The target was large ribosomal subunit protein uL4 from Campylobacter curvus.

Target sequence: MSKILVLNDKFENSGELELPASYAEVNPHNLYLYVKSYLAGMRANTAHTKSRAYVSGGGKKPWRQKGRGGARAGSTRTNVWVGGAVAFGPTNEKNYFQKVNKKQKRLALECALAQKAEAGKLFAVDSLAVESGKTKDAAKIIEALNLRDALIVKDLLDDKTLLAFRNMANCYVVDASEVNAYLVSVFSSVIVEKAVLQTITKEG

Starting minibinder sequence: DKELEKLLKKLKKKFDKGELDIYELARVFMRYFRKFMDDEELFEKFDKFIDKFMKKIDKRHKKKQ

Computed backbone of the complex, before any changes:
Amino acid sequence: MSKILVLNDKFENSGELELPASYAEVNPHNLYLYVKSYLAGMRANTAHTKSRAYVSGGGKKPWRQKGRGGARAGSTRTNVWVGGAVAFGPTNEKNYFQKVNKKQKRLALECALAQKAEAGKLFAVDSLAVESGKTKDAAKIIEALNLRDALIVKDLLDDKTLLAFRNMANCYVVDASEVNAYLVSVFSSVIVEKAVLQTITKEG
Amino acid sequence: DKELEKLLKKLKKKFDKGELDIYELARVFMRYFRKFMDDEELFEKFDKFIDKFMKKIDKRHKKKQ
């Protein structure tokens, strides 16, 4: 049974939802292949960037433009995990990863969500907004659930909420357009706004 | 760096026991991505480790056939 644990405004268990039963029926090999492909893309991109930097003699990075959809205008960034992960570069667009078609990406996401729910680590809440913008208030969410780490998935990601989570070592915050099976898999828990879940499961 | 070295030792130990999965490798790569971008030697070490892991998994799949 792939159960989503519903949380109230105090992040206390207040009920359950179910994922579509078909999600638990996805062959886990789909998720493995997706993660393997995603990881291979990140490895290749890292090797490629170093090769270009070496040729350039330690100068500035090549003039590759940020042209990917879901990118933000201005100074706001979605790269919030310690270590400055993944927000940079056209590599997602050149996409050592693009050999995974839409159906494969979808199946992997369904499988990843089902696995998280089976482990009792998929949480749904009405709002993940941290209106104070203070990291201590964002940390209370993780602490209230006694989680090792968490992927935070917010429908519309505002600047205050982004800033509140950005400095936390044990969470990574994304909006609905950025969530994927790789991210769901690499965190021990996932806390998602109900609106995002509704969108994801409607596509199924 | 000391945290990452400790973690890499833990990963190696799990690898030797056959307990390591790809998801933990993926997590480490993501968490320390910036360090791998900044430190070529560290990246090469971890990249080689991933290659060894993938070879071991491929052998297991062939044996099960």
């Amino acid at each position: 049974m792939s159960k989503i644990l519903v949380l109230n405004d105090k992040f206390e268990n207040s009920g359950e939802l179910e994922l579509p039963a078909s999600y638990a029926e996805v062959n886990p090999h789909n998720l493995y292949l997706y993660v393997k492909s995603y990881l291979a893309g990140m490895r290749a991109n890292t090797a490629h960037t170093k090769s270009r930097a070496y040729v350039s003699g330690g100068g500035k990075k090549p003039w590759r433009q940020k042209g990917r959809g879901g990118a933000r205008a201005g100074s706001t960034r979605t790269n919030v995990w310690v270590g400055g992960a993944v927000a940079f570069g056209p590599t997602n667009e050149k996409n050592y990863f693009q050999k995974v078609n839409k159906k494969q990406k979808r199946l992997a996401l369904e499988c990843a969500l089902a696995q998280k729910a089976e482990a009792g680590k998929l949480f749904a809440v009405d709002s993940l907004a941290v209106e104070s913008g203070k990291t201590k208030d964002a940390a209370k969410i993780i602490e209230a659930l006694n989680l090792r780490d968490a992927l935070i998935v917010k429908d519309l990601l505002d600047d205050k909420t982004l800033l509140a989570f950005r400095n936390m070592a044990n969470c990574y915050v994304v909006d609905a357009s950025e969530v994927n099976a790789y991210l769901v898999s690499v965190f021990s828990s996932v806390i998602v706004e109900k609106a995002v879940l509704q969108t994801i499961t409607k596509e199924g | 760096d000391k945290e990452l070295e400790k973690l890499l030792k833990k990963l190696k130990k799990k690898f030797d026991k056959g307990e390591l999965d790809i998801y933990e490798l993926a997590r480490v790569f993501m968490r320390y991505f910036r360090k791998f971008m900044d430190d070529e030697e560290l990246f090469e070490k971890f990249d080689k480790f991933i290659d060894k892991f993938m070879k071991k998994i491929d052998k297991r799949h062939k044996k099960k056939q």

All structures and binding effects described here were computed, not measured.

With Met30Tyr and Asp47Trp in the binder, the target was predicted to be engaged worse than by the starting design, which remained the reference. Tyr30 kept target Phe187 but traded Trp81, Tyr172 and Leu183 for Phe88 and Val186, and the binder shifted. Neutral Trp47 could not keep aspartate's salt bridge to target Arg43. Either change could have been responsible.

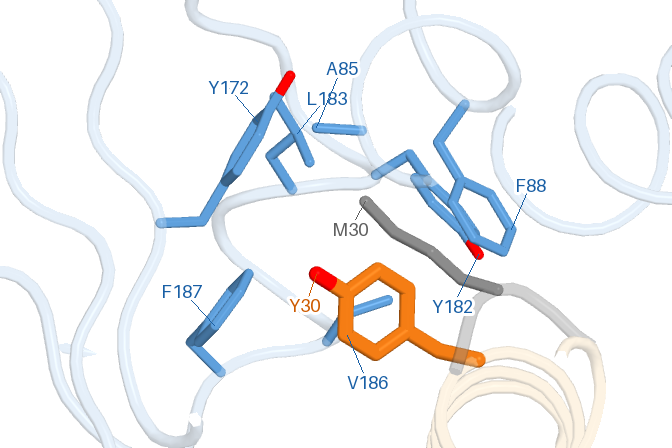
Met30Tyr near target Tyr172, Leu183 and Phe187, with the old side chain gray, the new one orange and target residues blue. These views use one predicted model apiece and draw its polar contacts as dashes; some don't hold up in repeat predictions, and the text doesn't count them.

The Met37Ile, Asp38Lys and Asp51Glu variant was predicted to bind about as strongly as the reference and was not kept. In a shifted pose, residue 37 left target Thr46, Thr49 and Lys50 for Phe88, Lys38 found no lasting partner, and the longer Glu51 lost the salt bridge to target Arg43. New packing around target Pro90 may have compensated.

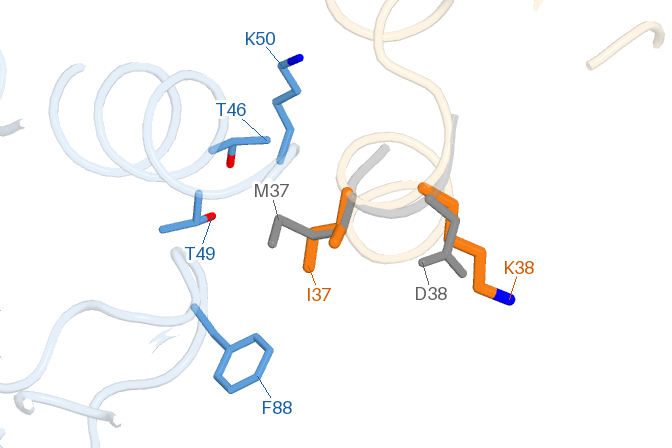
Met37Ile and Asp38Lys with target Thr46, Thr49, Lys50 and Phe88.

Computed binding strength for the Phe33Ile and Glu40Asn variant seemed level with the reference, which stayed. Branched Ile33 touched target Thr46, Gly83 and Val86 instead of Ala85, and Asn40 hydrogen-bonded to target Lys50. Lost packing at binder Met37 may have offset these gains.

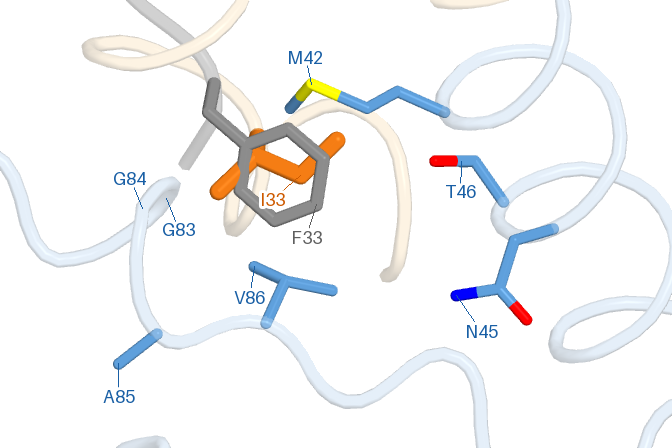
Phe33Ile with target Thr46, Gly83, Ala85 and Val86.

With Ala26Met, Phe29Trp and Asp47Gln in place, modelled engagement was far worse, and the variant was dropped. The original residues had met target Tyr182, Leu39, Met42 and Arg43. The variant could not be placed reliably, so its contacts offered no explanation, though crowding and the loss of a charge facing Arg43 were plausible causes.

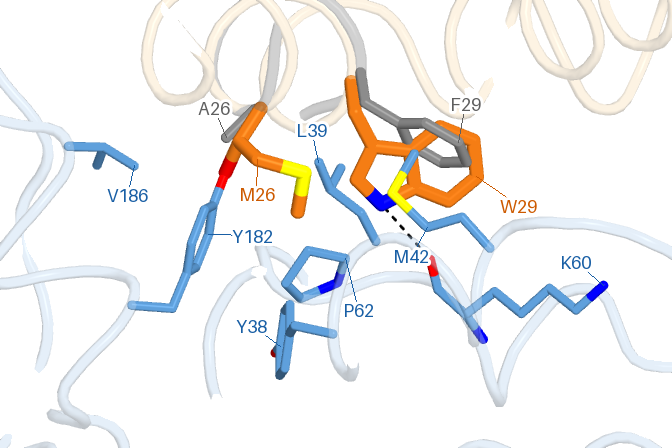
Phe29Trp and Ala26Met with target Leu39, Met42 and Tyr182, the old binder laid onto the new pose.

The His61Tyr variant was expected to bind about as strongly as the reference and was set aside. Histidine, late in the binder's third helix, had no stable partner, and tyrosine only grazed target His29 and Tyr32, apparently too lightly to matter.

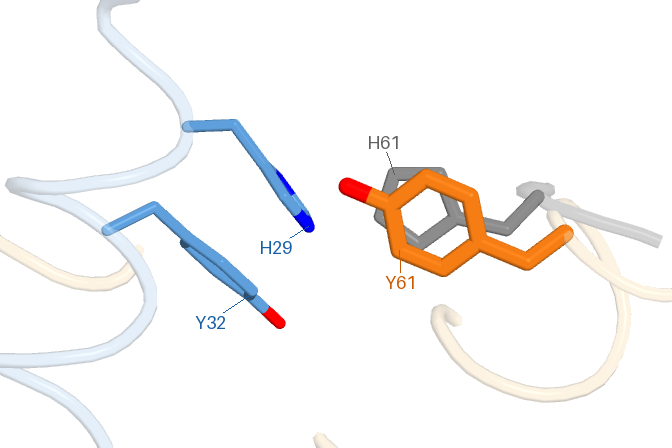
His61Tyr with target His29 and Tyr32.

Predicted binding strength for the Ala26Ile and Arg31Trp variant was lower, so the reference stood. The binder adopted a different pose: residue 26 left target Tyr182 for Leu31 and Tyr32, while residue 31 left target Trp81 for Gly59 through Pro62, Gly70 and Ala71. The original arrangement may not have had room for the added bulk.

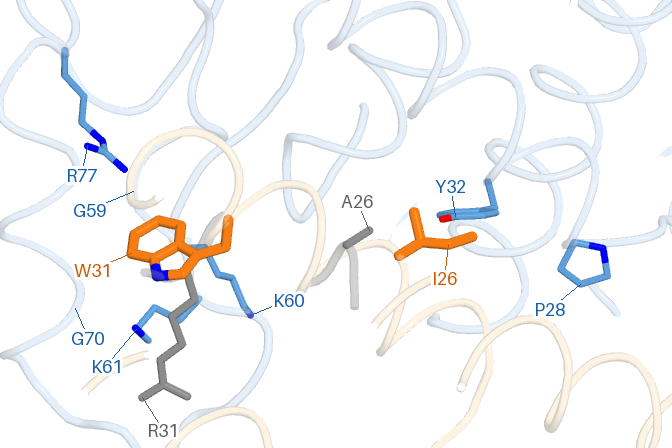
Arg31Trp and Ala26Ile with target Tyr32, Gly59, Lys60 and Gly70.

With Tyr23Ile and Phe29Trp in place, predicted engagement was worse, and neither was kept. Trp29 preserved phenylalanine's contacts and added target Thr46. Ile23, lacking tyrosine's ring and hydroxyl, lost target Leu31 and a hydrogen bond to the Tyr32 backbone. That may have been the cost, although binder Asp51 also lost its salt bridge.

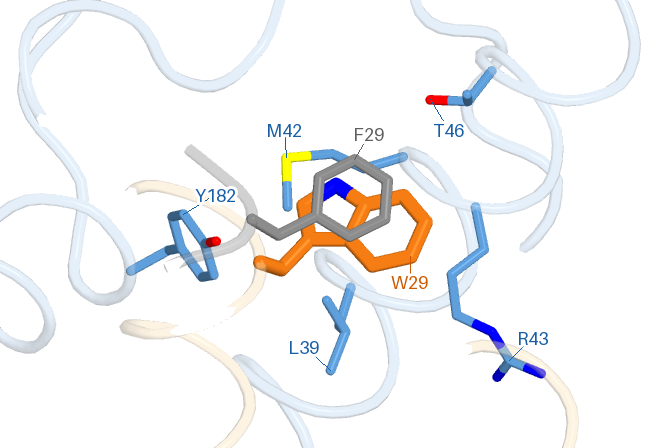
Phe29Trp with target Leu39, Met42, Arg43 and Thr46.

The Phe29Tyr and Met30Phe variant was predicted to bind more strongly and became the reference. On the binder's second helix, Tyr29 still lay against target Leu39, Met42 and Arg43 and added a hydrogen bond to Thr46. Phe30 sat among target Tyr172, Leu183, Val186 and Phe187, a hydrophobic patch suited to a nonpolar ring. Neither mutation could be credited separately.

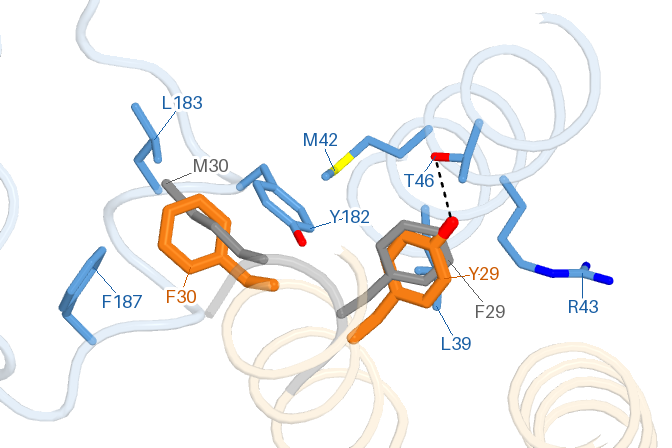
Met30Phe and Phe29Tyr with target Leu39, Thr46, Leu183 and Phe187.

Computed binding strength for the Ala26Gly variant seemed slightly higher, and it became the reference. Glycine gave up packing against target Tyr182 but kept the backbone hydrogen bond to it. Removing the methyl group may have let the helix settle better, as binder Glu24 gained a salt bridge to target Arg148.

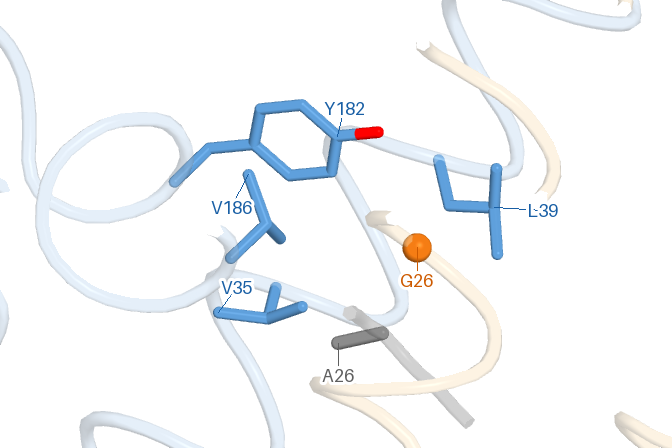
Ala26Gly with target Val35, Leu39, Tyr182 and Val186.

With Phe30Met, Asp51Gly and Phe53Met in place, modelled engagement was slightly better, and all three were carried forward. The restored, flexible Met30 kept target Tyr172, Tyr182 and Leu183 and exchanged Phe187 for Met42. Gly51 surrendered a salt bridge to target Arg43, while binder Asp47 regained a backbone hydrogen bond to that arginine. Residue 53 stayed off the interface. The source of the gain was unclear.

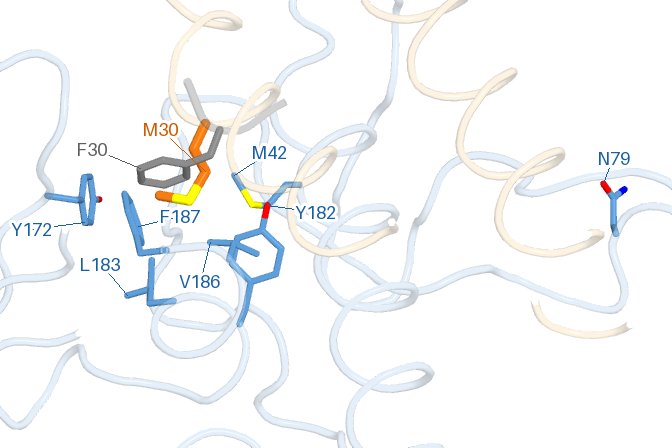
Phe30Met with target Met42, Tyr172, Tyr182 and Leu183.

The Leu25Val and Ile50Val variant was expected to bind less strongly and was discarded. The shorter Val25 scarcely reached target Leu39, against which leucine had rested, whereas residue 50 only brushed target Arg43 in either form. Looser packing may have mattered, along with the lost hydrogen bond from binder Tyr29 to target Thr46.

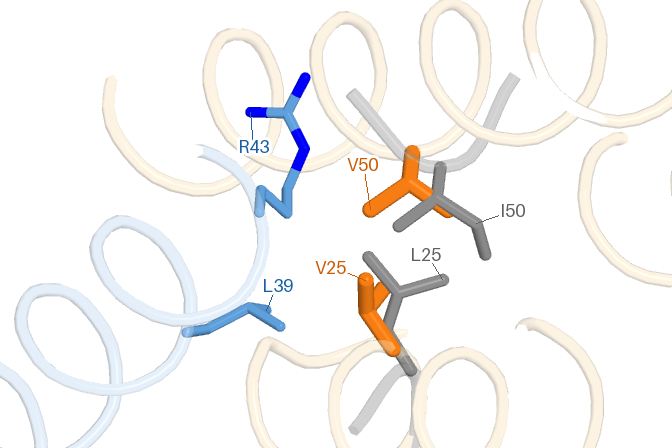
Leu25Val and Ile50Val with target Leu39 and Arg43.

Predicted binding strength for the Met54Glu and His61Phe variant was lower, leaving the reference unchanged. Met54 had covered target Leu39, Ala40 and Arg43, but Glu54 touched only Lys36, perhaps because a carboxylate suited that largely nonpolar surface poorly. Phe61 lay against target His29 and Tyr32 but lacked a polar group to keep the hydrogen bond to His29.

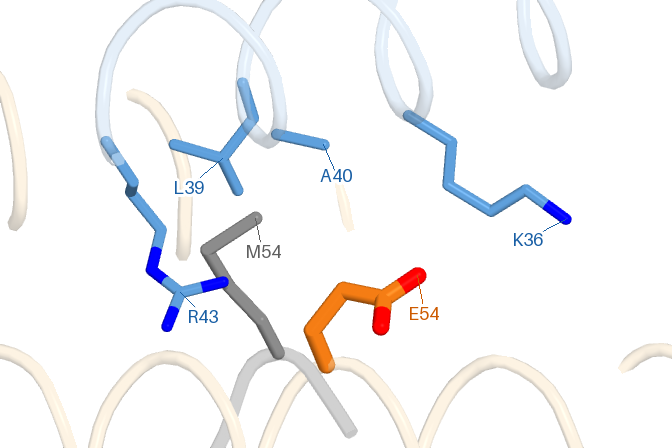
Met54Glu with target Lys36, Leu39, Ala40 and Arg43.

With Arg27Trp and Met37His in place, the target was predicted to be engaged about as well as by the reference, which was retained. Trp27 removed a positive charge near target Arg148 but also a salt bridge to Asp149, effects that may have cancelled. His37 gained a backbone hydrogen bond to target Lys50 and contact with Trp63, while binder Glu24 lost its salt bridge.

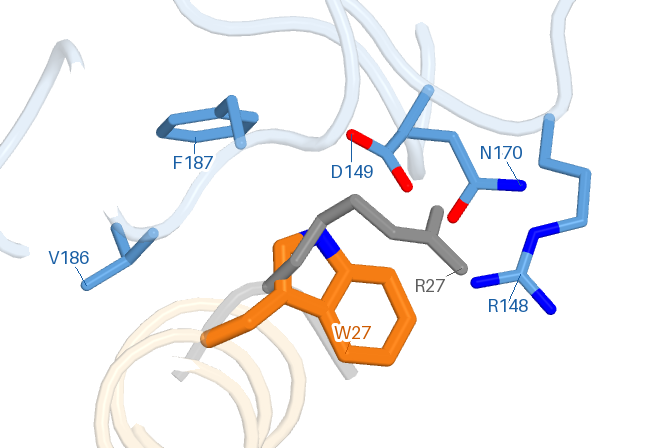
Arg27Trp with target Arg148, Asp149, Val186 and Phe187.

The Gly51Asp and Met54Ile variant was computed to bind less strongly and was not kept. Asp51 restored its salt bridge to target Arg43, but branched Ile54 held only Leu39, losing Ala40 and Arg43. The recovered charge pair apparently could not offset that loss and others, including hydrogen bonds from binder Tyr29 and Asp47.

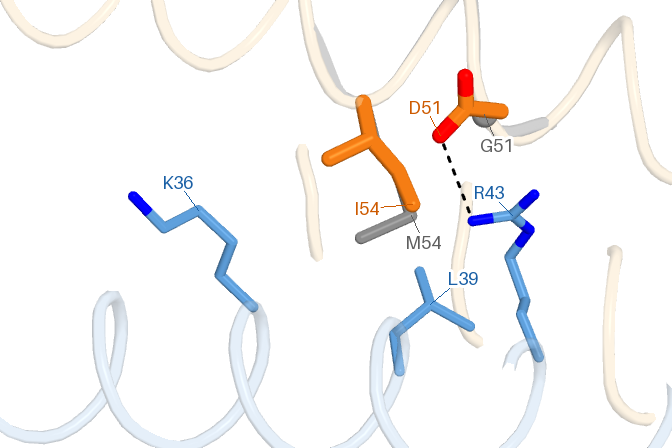
Met54Ile and Gly51Asp with target Lys36, Leu39 and Arg43, the old binder laid onto the new pose.

Modelled binding strength for the Met37Gly and His61Tyr variant was higher, making it the reference. In the binder's loop, Gly37 formed a backbone hydrogen bond to target Lys50, where methionine had no longer held a partner. Tyr61 kept histidine's hydrogen bond to target His29 and rested against both His29 and Tyr32. His61Tyr alone had been neutral earlier, so the gain may have depended on Gly37 or on the intervening mutations.

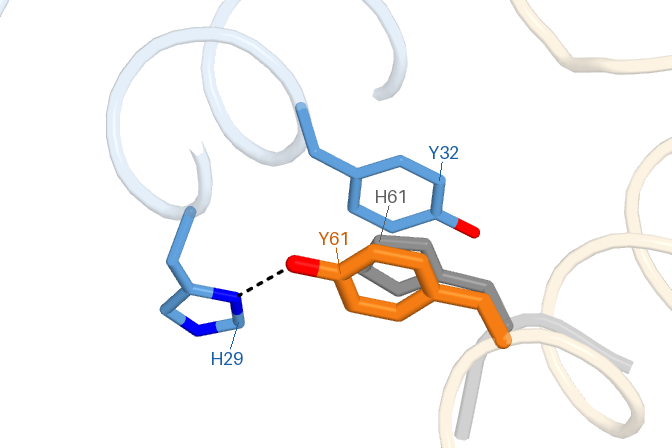
His61Tyr beside target His29 and Tyr32.

With Tyr29Trp in place, predicted engagement was slightly better, and the mutation was kept. Both rings contacted target Leu39, Met42 and Arg43, though the larger indole perhaps covered them more fully. Trp29 had appeared in two losing variants, which suggested that its companion mutations or the earlier background had been the problem.

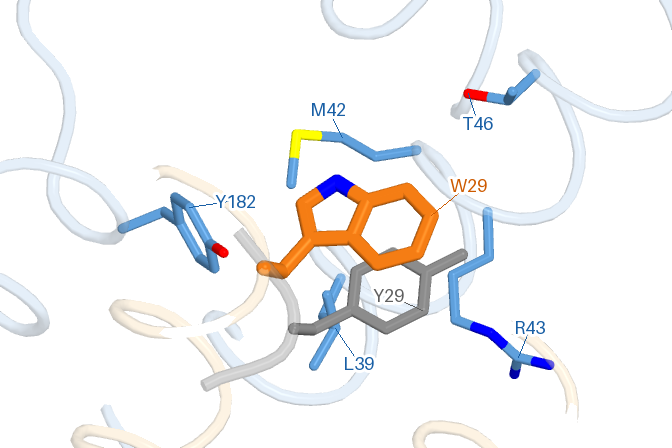
Tyr29Trp with target Leu39, Met42 and Arg43.

The Ile22Tyr and Phe43Val variant was predicted to bind far less strongly and was dropped. Tyr22 exchanged target Val35 for Leu39, while the small Val43 lost target Lys50 and hardly reached Thr46. The binder moved, and its Glu24 lost the salt bridge to target Arg148. Adding bulk on one helix while removing it from another may have unseated the interface.

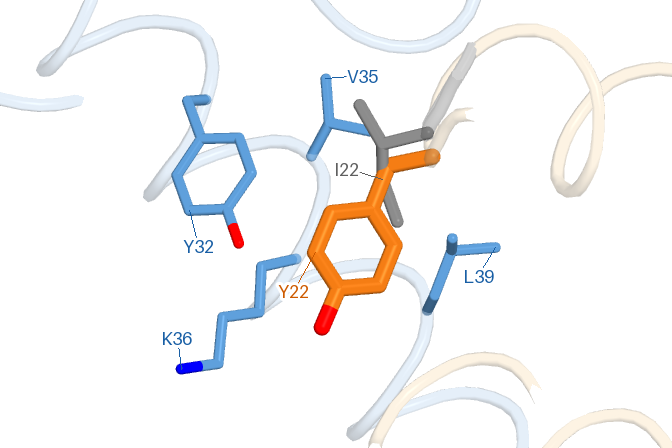
Ile22Tyr with target Tyr32, Val35, Lys36 and Leu39.

Computed binding strength for the Lys35Ile variant seemed level with the reference, so lysine stayed. Neither side chain touched the target consistently, which probably explained why removing the charge mattered little.

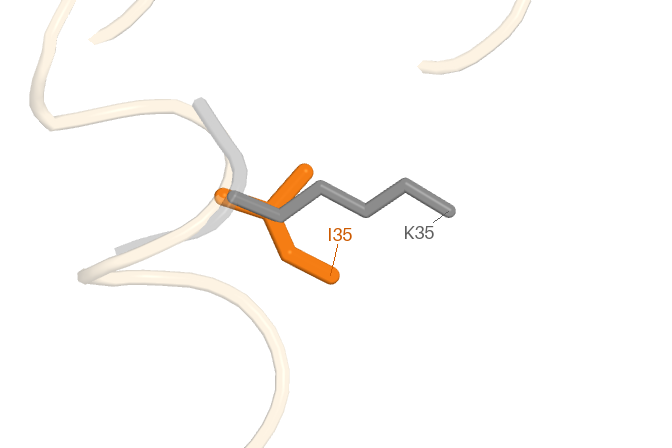
Lys35Ile, with no target residue near enough to draw.

With Phe33Leu and Gly37Ile in place, modelled engagement was slightly better, and both were kept. Residue 33 had no lasting target contact in either form. Gly37 also had none in this comparison, whereas Ile37 made a backbone hydrogen bond to target Lys50 and nestled against Thr78 and Phe88. That packing was a plausible source of the gain, though it was not isolated.

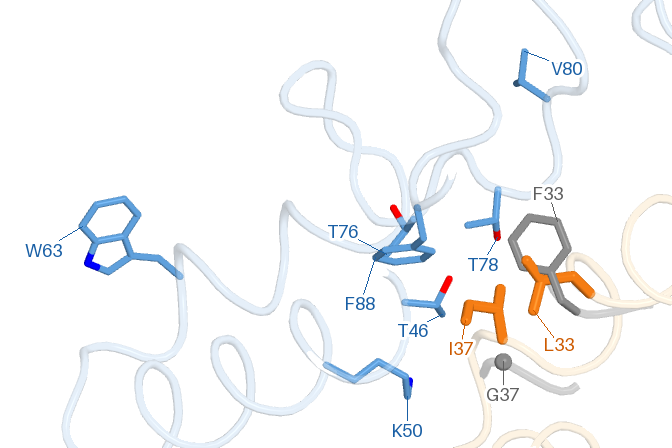
Gly37Ile and Phe33Leu with target Lys50, Thr78 and Phe88.

This variant was the best overall and was predicted to bind far better than the start, with a confidently modelled interface. It carried Ala26Gly, Phe29Trp, Phe33Leu, Met37Ile, Asp51Gly, Phe53Met and His61Tyr.

Final sequence: DKELEKLLKKLKKKFDKGELDIYELGRVWMRYLRKFIDDEELFEKFDKFIGKMMKKIDKRYKKKQ

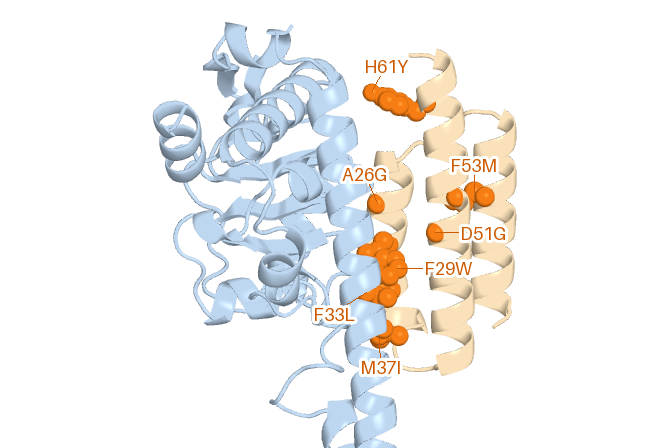
The final complex, with the target pale blue, the binder pale orange and side chains that differ from the start as orange spheres.

The predictions favored a largely hydrophobic face on the binder's second helix: Ile22, Tyr23 and Leu25 along the target helix from Leu31 to Leu39, a large aromatic at 29 over target Leu39, Met42 and Arg43, and methionine or phenylalanine at 30 near target Tyr172. Position 26, facing target Tyr182, did best as glycine. On the third helix, the favored designs kept Phe43 against target Thr46 and Lys50, acidic Asp47 paired with target Arg43, and long, nonpolar Met54 over target Leu39 and Ala40. At the edges, the best design placed a hydrogen-bonding ring at 61 beside target His29 and Ile37 against target Phe88, while binder Glu24 and Asp58 formed salt bridges to target Arg148 and Lys36, respectively.

The predictions disfavored variants with more bulk at binder position 22 or 26, smaller side chains at 23, 25 or 43, tyrosine at 30, no acid at 47, or glutamate or isoleucine at 54. Each of these came with other mutations, so none was shown to be harmful alone.